# Changing a minibinder against a UPF0102 protein

The binder covered a surface of the target where an arginine-rich helix, with nonpolar side chains near one end, lay beside a tryptophan and a loop carrying more arginines. The target was the UPF0102 protein DEF06_01365 from Eubacteriales, or possibly one domain of it, and the binder was a helical minibinder of 77 residues.

Target sequence: MTADGRFETGRRGEAAASERYLRDGYEILERNWRWRRTGEIDLVAYHRARGILVICEVKTRRAEPLARPCEAVNFKKRRRLRTLAQIYLLQSGFQNTADVRFDVAEAILEDDGEITLHLIEDAF

Starting binder: QLSAEELAAIPGYDPNDPFALTDDEAEEFFKVADEILEKNPDISAKAYAKAVVEALFKYAKDHDIDSAIKTLKELLQ

The two are predicted to dock like this:
């Protein structure tokens, strides 16, 4: 475990989530997308064949001796993400999606330095 | 949700800056939106997002942040 690992853990979690979506046939459209000071979308992924646009919130933490449940995305954040998703669709010109799906990816940094990823599809 | 055809019909629409708000205007607008949500937690996420975007289009047409805020309040209250 490096002395600086805590500051880099978030970037590794987002990379792990991206790699999971790529393996599942998604393309990654955006990373850390922001609009004004309204907030940020961690990851935007798109499955062209299925017509599914995914807005993914990535939660990254270190493994602990006593496992704890993944924290839910709070009510206000869920509203913010849905608003940001609509703005993203307008700004990007990406108009053909039939569905927008909101996922949560929990990325756990294990003691051996590996990331264990738990993907919760359609989380909210 | 607005279609590509509906967006193309909006005079002055720019996909890189669709509403042309300043940062201060956006901050003011979303402060009001947050306050409404806190007072009205039963608003569905879909209805909230739709109302926010519709009010922002009102701003794009009128260039008047107070009118956009009024519209937001009307849509969510």
């Amino acid at each position: 475990m490096t002395a600086d690992g805590r500051f880099e853990t978030g970037r590794r979690g987002e990379a792990a989530a991206s790699e999971r979506y790529l393996r599942d046939g998604y393309e990654i459209l955006e990373r850390n997308w922001r609009w004004r000071r309204t907030g940020e979308i961690d990851l935007v992924a798109y499955h062209r064949a299925r017509g599914i646009l995914v807005i993914c919130e990535v939660k990254t933490r270190r493994a602990e001796p006593l496992a704890r449940p993944c924290e839910a995305v709070n009510f206000k954040k869920r509203r913010r993400l849905r608003t940001l998703a609509q703005i993203y669709l307008l700004q990007s010109g990406f108009q053909n999606t039939a569905d927008v799906r909101f996922d949560v990816a929990e990325a756990i940094l294990e003691d051996d330095g590996e990331i264990t990823l738990h993907l919760i599809e359609d989380a909210f | 949700q607005l279609s590509a055809e509906e967006l193309a019909a909006i005079p002055g629409y720019d996909p890189n800056d669709p509403f042309a708000l300043t940062d201060d205007e956006a901050e003011e607008f979303f402060k009001v939106a947050d306050e409404i949500l806190e007072k009205n937690p039963d608003i569905s996420a879909k209805a909230y997002a739709k109302a926010v975007v519709e009010a922002l289009f009102k701003y794009a047409k009128d260039h008047d942040i107070d009118s956009a805020i009024k519209t937001l309040k009307e849509l969510l209250q």

All structures and outcomes here come from prediction, and none from measurement. Each round changed the working design, the best binder so far, and was judged against it.

## Round 1: Asp24Glu and Tyr48Glu

In the binder's second helix, Asp24 formed a salt bridge with target Arg37; in its third, Tyr48 packed against target Arg79. Given both changes, the variant was expected to surpass the starting binder, and it became the working design.

Glu24 kept the bridge, and Glu48 still lay against the arginine. An acid plausibly suited this basic surface, although neither change was tested alone.

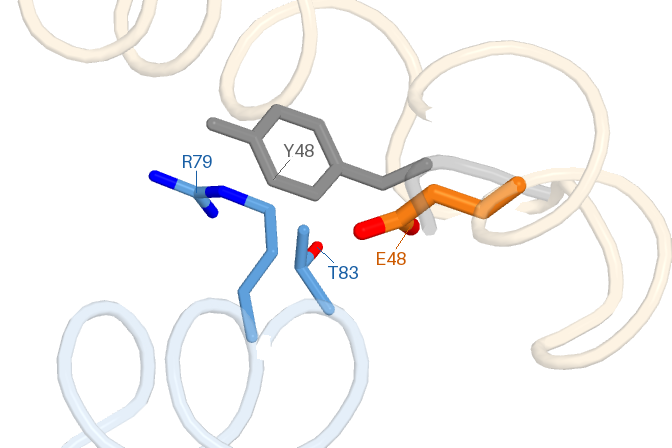
Tyr48Glu beside target Arg79 and Thr83, with the old side chain gray, the new one orange and target residues blue. Each close-up shows one of several predicted models, with close polar atoms joined by dashes; the text counts only contacts that most of the models share.

## Round 2: Phe19Tyr, Glu27Asp and Phe57Lys

Binder loop residue Phe19 touched target Trp35, Ile87 and Leu90, and its backbone hydrogen-bonded to target Arg36. Glu27 paired with target Arg37, and Phe57, in the third helix, rested on target Leu90. The changes brought a predicted affinity gain and were carried forward.

The binder shifted. Tyr19 now met target Leu90 and Gln91, while binder Leu21 settled against target Trp35. Asp27 and Lys57 kept their predecessors' partners. The new seating may have helped, but no single change could be credited.

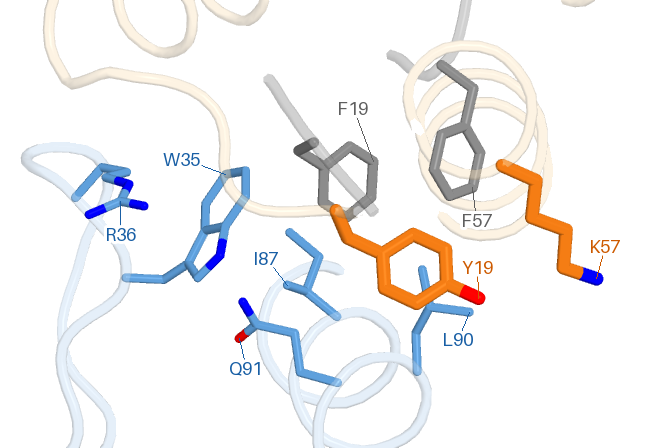
Phe19Tyr and Phe57Lys with target Trp35, Arg36, Ile87, Leu90 and Gln91.

## Round 3: Leu37Met

Leu37, in the binder's second helix, only grazed target Arg79. Predicted affinity following the change turned out higher, so methionine stayed.

Met37 packed against that arginine, and binder Asp34 gained salt bridges to target Lys76 and Arg79. The longer, flexible side chain probably reached the arginine's hydrocarbon stem more easily.

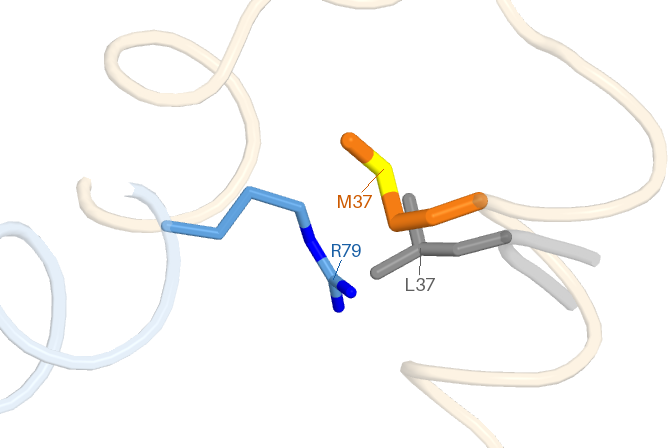
Leu37Met beside target Arg79.

## Round 4: Leu21Tyr, Asp34Trp and Met37Asp

Loop residue Leu21 packed on target Trp35, with a backbone hydrogen bond to target Arg36. Asp34 bridged target Lys76, Arg79 and Arg80, and Met37 lay against target Arg79. According to the model, these changes likely diminished binding severely, and they were discarded.

No reliable pose emerged. Removing an acid from a basic cluster could have been costly, but the other changes might equally have contributed.

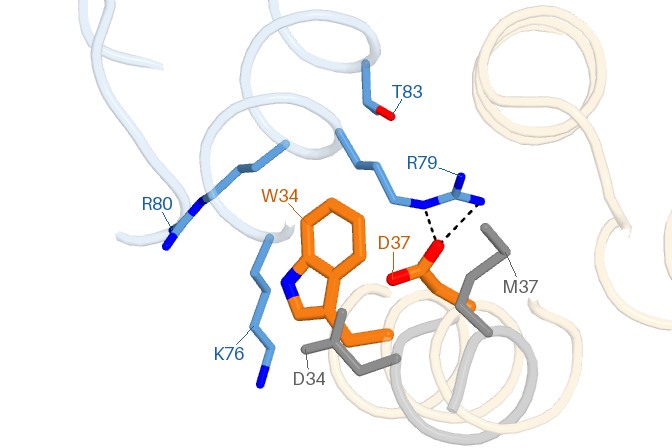
Asp34Trp and Met37Asp with target Lys76, Arg79, Arg80 and Thr83.

## Round 5: Glu48Met

By now, binder Glu48 formed a salt bridge with target Arg79. Predicted binding under the change was badly impaired, so glutamate remained.

The model could not place this variant with confidence. Methionine has similar reach but no charge, which suggested that the working design relied on the bridge.

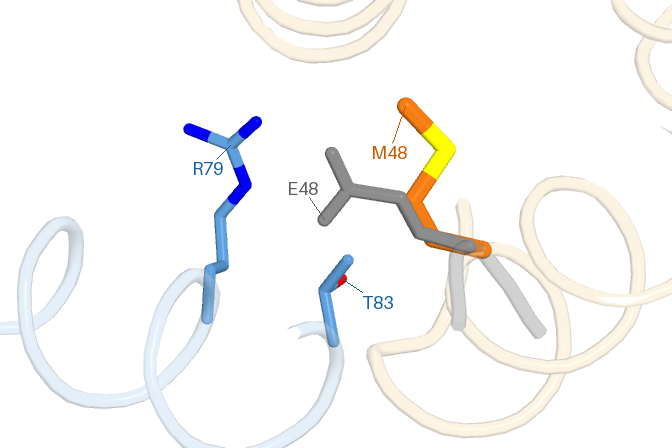
Glu48Met near target Arg79 and Thr83, with the variant overlaid on the earlier pose.

## Round 6: Leu56Arg

Leu56, in the third helix, nestled against target Trp35, Ile87 and Leu90. The Leu56Arg variant lost much of its predicted affinity and was dropped.

The binder moved, with Arg56 touching target Trp35 and hydrogen-bonding to target Thr38, but also approaching the positive charge of target Arg36. Repulsion and lost nonpolar packing probably outweighed the new bond.

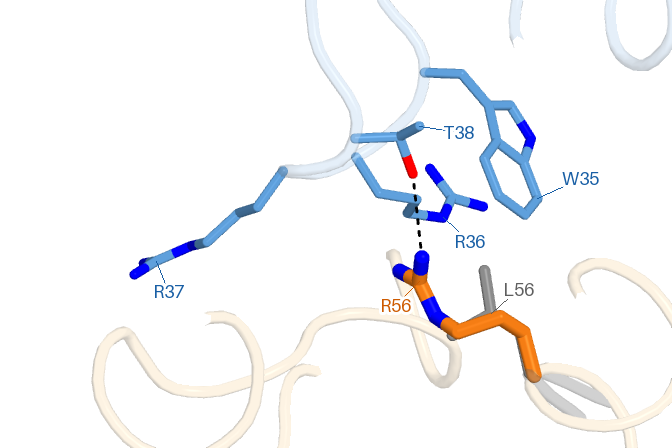
Leu56Arg with target Trp35, Arg36, Arg37 and Thr38, with the old binder overlaid on the new pose.

## Round 7: Leu21Tyr

Leu21, the loop residue against target Trp35 and Arg36, was now changed alone. With tyrosine there, the variant was expected to fall far short of the working design, and it was rejected.

Tyr21 touched both residues and hydrogen-bonded to target Thr38, but the backbone bond disappeared, and binder Phe30 lost target Trp35. The ring seemingly disturbed its neighbors, which could also explain part of round 4.

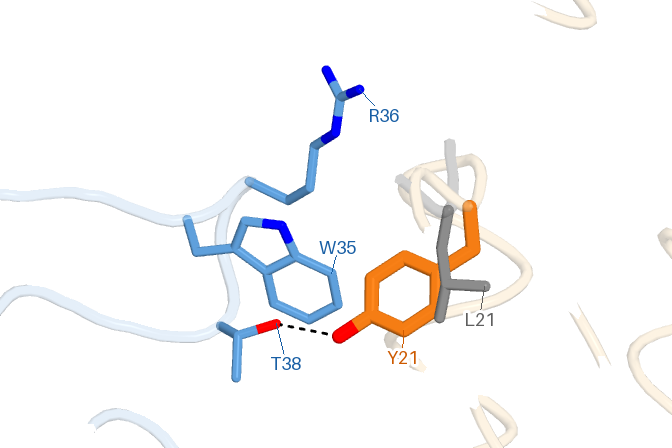
Leu21Tyr with target Trp35, Arg36 and Thr38.

## Round 8: Tyr19Lys

Tyr19, in the same loop, rested on target Leu90. The change gave a predicted affinity loss, so tyrosine stayed.

Lys19 found no lasting partner, although binder Ile10 reached the target leucine. A charged side chain was presumably a poorer cover for this nonpolar spot.

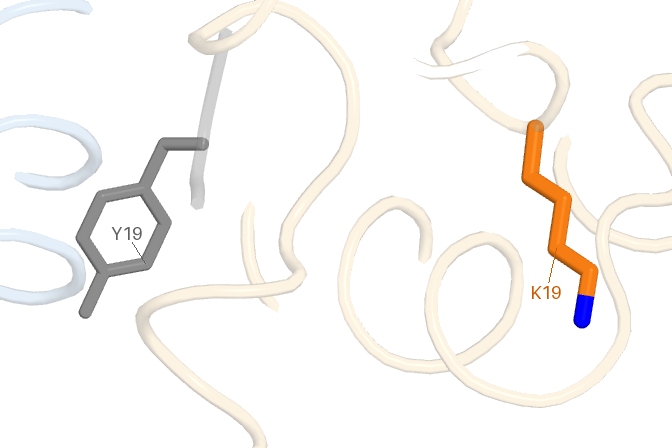
Tyr19Lys, with the old binder overlaid on the new pose and no target residue near enough to draw.

## Round 9: Phe29Leu

Phe29, in the second helix, had no regular contact with the target. Computed affinity following the change came out higher, and this variant became the working design.

Leu29 made no steady contact either, but nearby Ala26, Asp27 and Phe30 gained packing on target Trp35, Arg37 and Ile87, respectively. Other contacts were lost, and any benefit was probably indirect, through the seating of the helix.

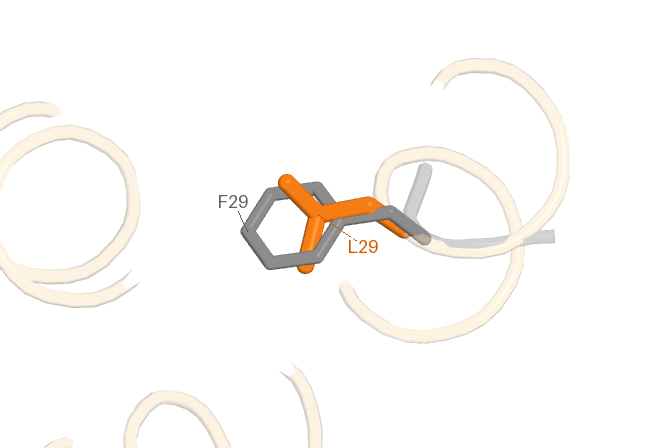
Phe29Leu, with no target residue near enough to draw.

## Round 10: Leu21Ala, Glu48Asp and Leu56Phe

Leu21 and Leu56 both touched target Trp35, with Leu56 also meeting target Ile87 and Leu90, while Glu48 bridged target Arg79. The model indicated that this combination likely weakened binding greatly, and it was set aside.

The pose was uncertain. A cavity at position 21, a shorter acid at 48 or crowding at 56 could each have been responsible.

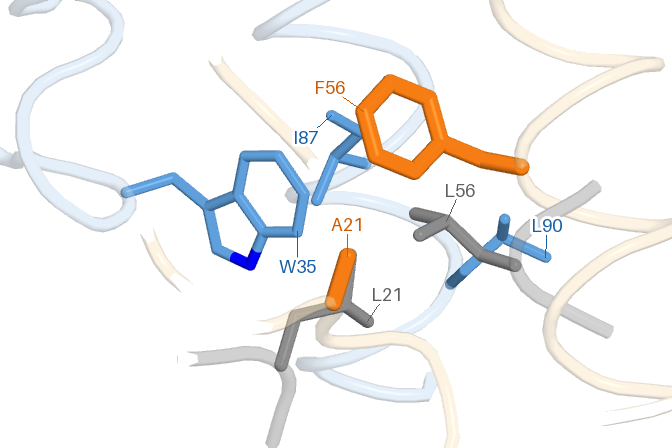
Leu56Phe and Leu21Ala with target Trp35, Ile87 and Leu90.

## Round 11: Thr22Met, Asp23Trp and Ala26Leu

Where the binder's loop entered its second helix, Thr22 brushed target Arg36, Asp23 touched target Arg37, and Ala26 fitted against target Trp35 and Arg36. Modelled binding was heavily impaired, and none of the changes was kept.

No dependable pose was found. Every replacement was larger, so crowding was a plausible cause.

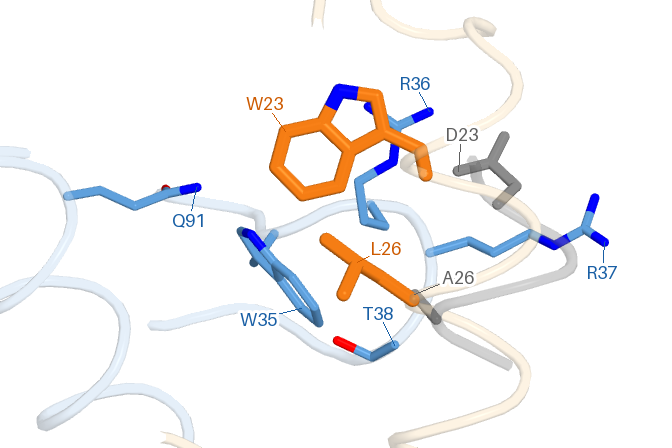
Asp23Trp and Ala26Leu near target Trp35, Arg36 and Arg37, with the variant overlaid on the earlier pose.

## Round 12: Tyr19Leu and Ala45Met

Tyr19 lay on target Leu90, and Ala45, early in the third helix, on target Arg79. The variant roughly kept its predicted affinity, leaving the working design in place.

Leu19 preserved the nonpolar contact, while Met45 spread across target Phe75, Arg78, Arg79 and Arg82. The wider contact brought no evident benefit, unless the two changes offset each other.

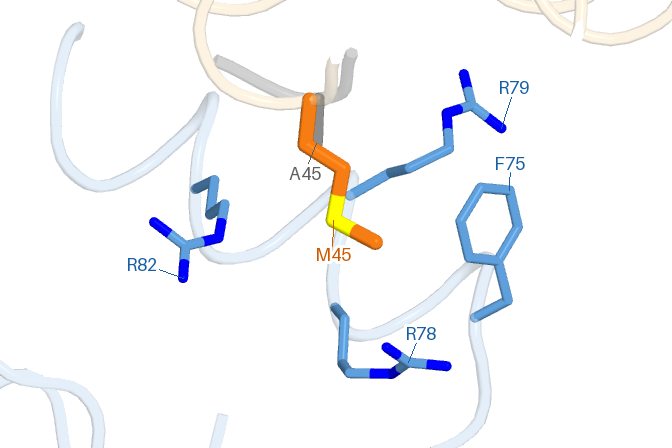
Ala45Met with target Phe75, Arg78, Arg79 and Arg82.

## Round 13: Lys73Glu

Lys73, in the binder's fourth helix, had no steady target partner. Given this change, the variant was expected to about equal the working design, and it was not adopted.

Glu73 also lacked a partner, suggesting that extra negative charge did little away from the interface.

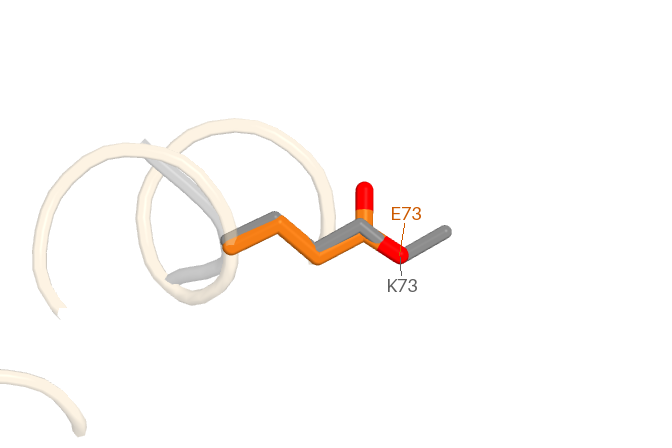
Lys73Glu, with no target residue near enough to draw.

## Round 14: Val53Ile

Val53, in the third helix, packed against target Gln86 and Leu90. The prediction was near parity in affinity, so valine remained.

Ile53 additionally reached target Ile87, but binder Lys57 lost target Leu90, perhaps an even trade.

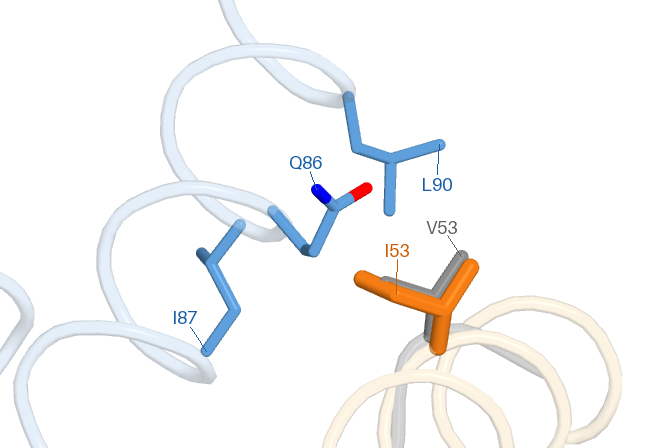
Val53Ile with target Gln86, Ile87 and Leu90.

## Round 15: Asp23Asn

Binder Asp23 touched target Arg37 without forming a salt bridge. Predicted affinity following the change turned out essentially unchanged, and aspartate was retained.

Asn23 made the same contact, so the charge here appeared dispensable.

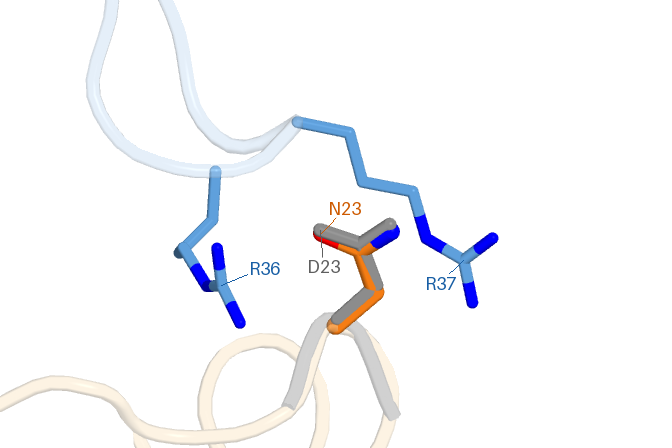
Asp23Asn with target Arg36 and Arg37.

## Round 16: Ala49Val

Ala49, in the third helix, sat against target Thr83 and Gln86. By the model's account, valine likely reduced binding sharply, and it was rejected.

Val49 also reached target Arg82, but binder Ala45 and Val53 lost target Arg79 and Gln86, respectively. The branched side chain may have wedged the helices apart.

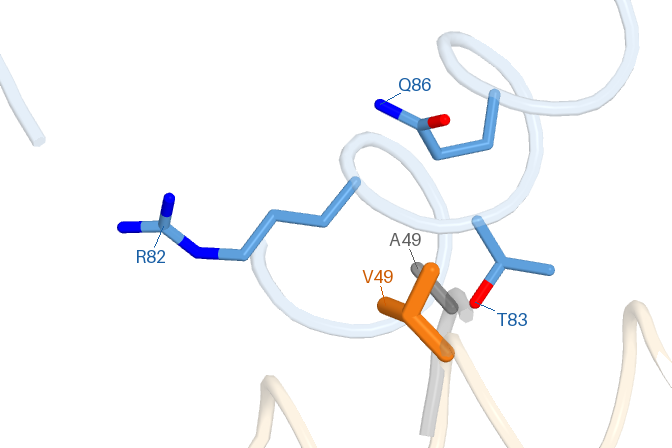
Ala49Val with target Arg82, Thr83 and Gln86.

## The final design and what this target wants

The best design came from round 9 and carried Phe19Tyr, Asp24Glu, Glu27Asp, Phe29Leu, Leu37Met, Tyr48Glu and Phe57Lys. It was predicted to bind far better than the starting binder, with a confidently modelled interface.

Final binder: QLSAEELAAIPGYDPNDPYALTDEEADELFKVADEIMEKNPDISAKAEAKAVVEALKKYAKDHDIDSAIKTLKELLQ

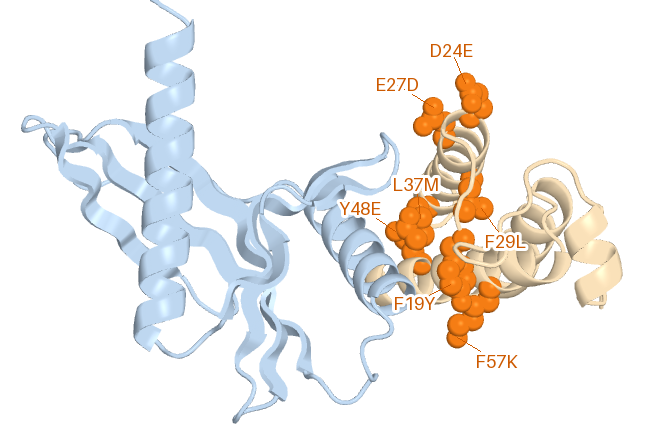
The final complex, with the target pale blue, the binder pale orange and side chains differing from the start as orange spheres.

The predictions favored acids placed against the target's basic residues: Glu48 at target Arg79, Asp34 among target Lys76, Arg79 and Arg80, and Glu24 and Asp27 at target Arg37. Of these, only Glu48 was tested alone. Flexible Met37 added packing on target Arg79.

They also favored nonpolar cover for target Trp35, Ile87 and Leu90, supplied by binder Leu21, Phe30, Val53 and Leu56, with a ring or possibly leucine at position 19. Small residues suited position 49 and perhaps 26, and leucine was preferred to phenylalanine at 29, off the interface.

The changes to avoid, on these predictions, were positive charge at binder positions 19 or 56, tyrosine at 21, added bulk at 49 and loss of the acid at 48.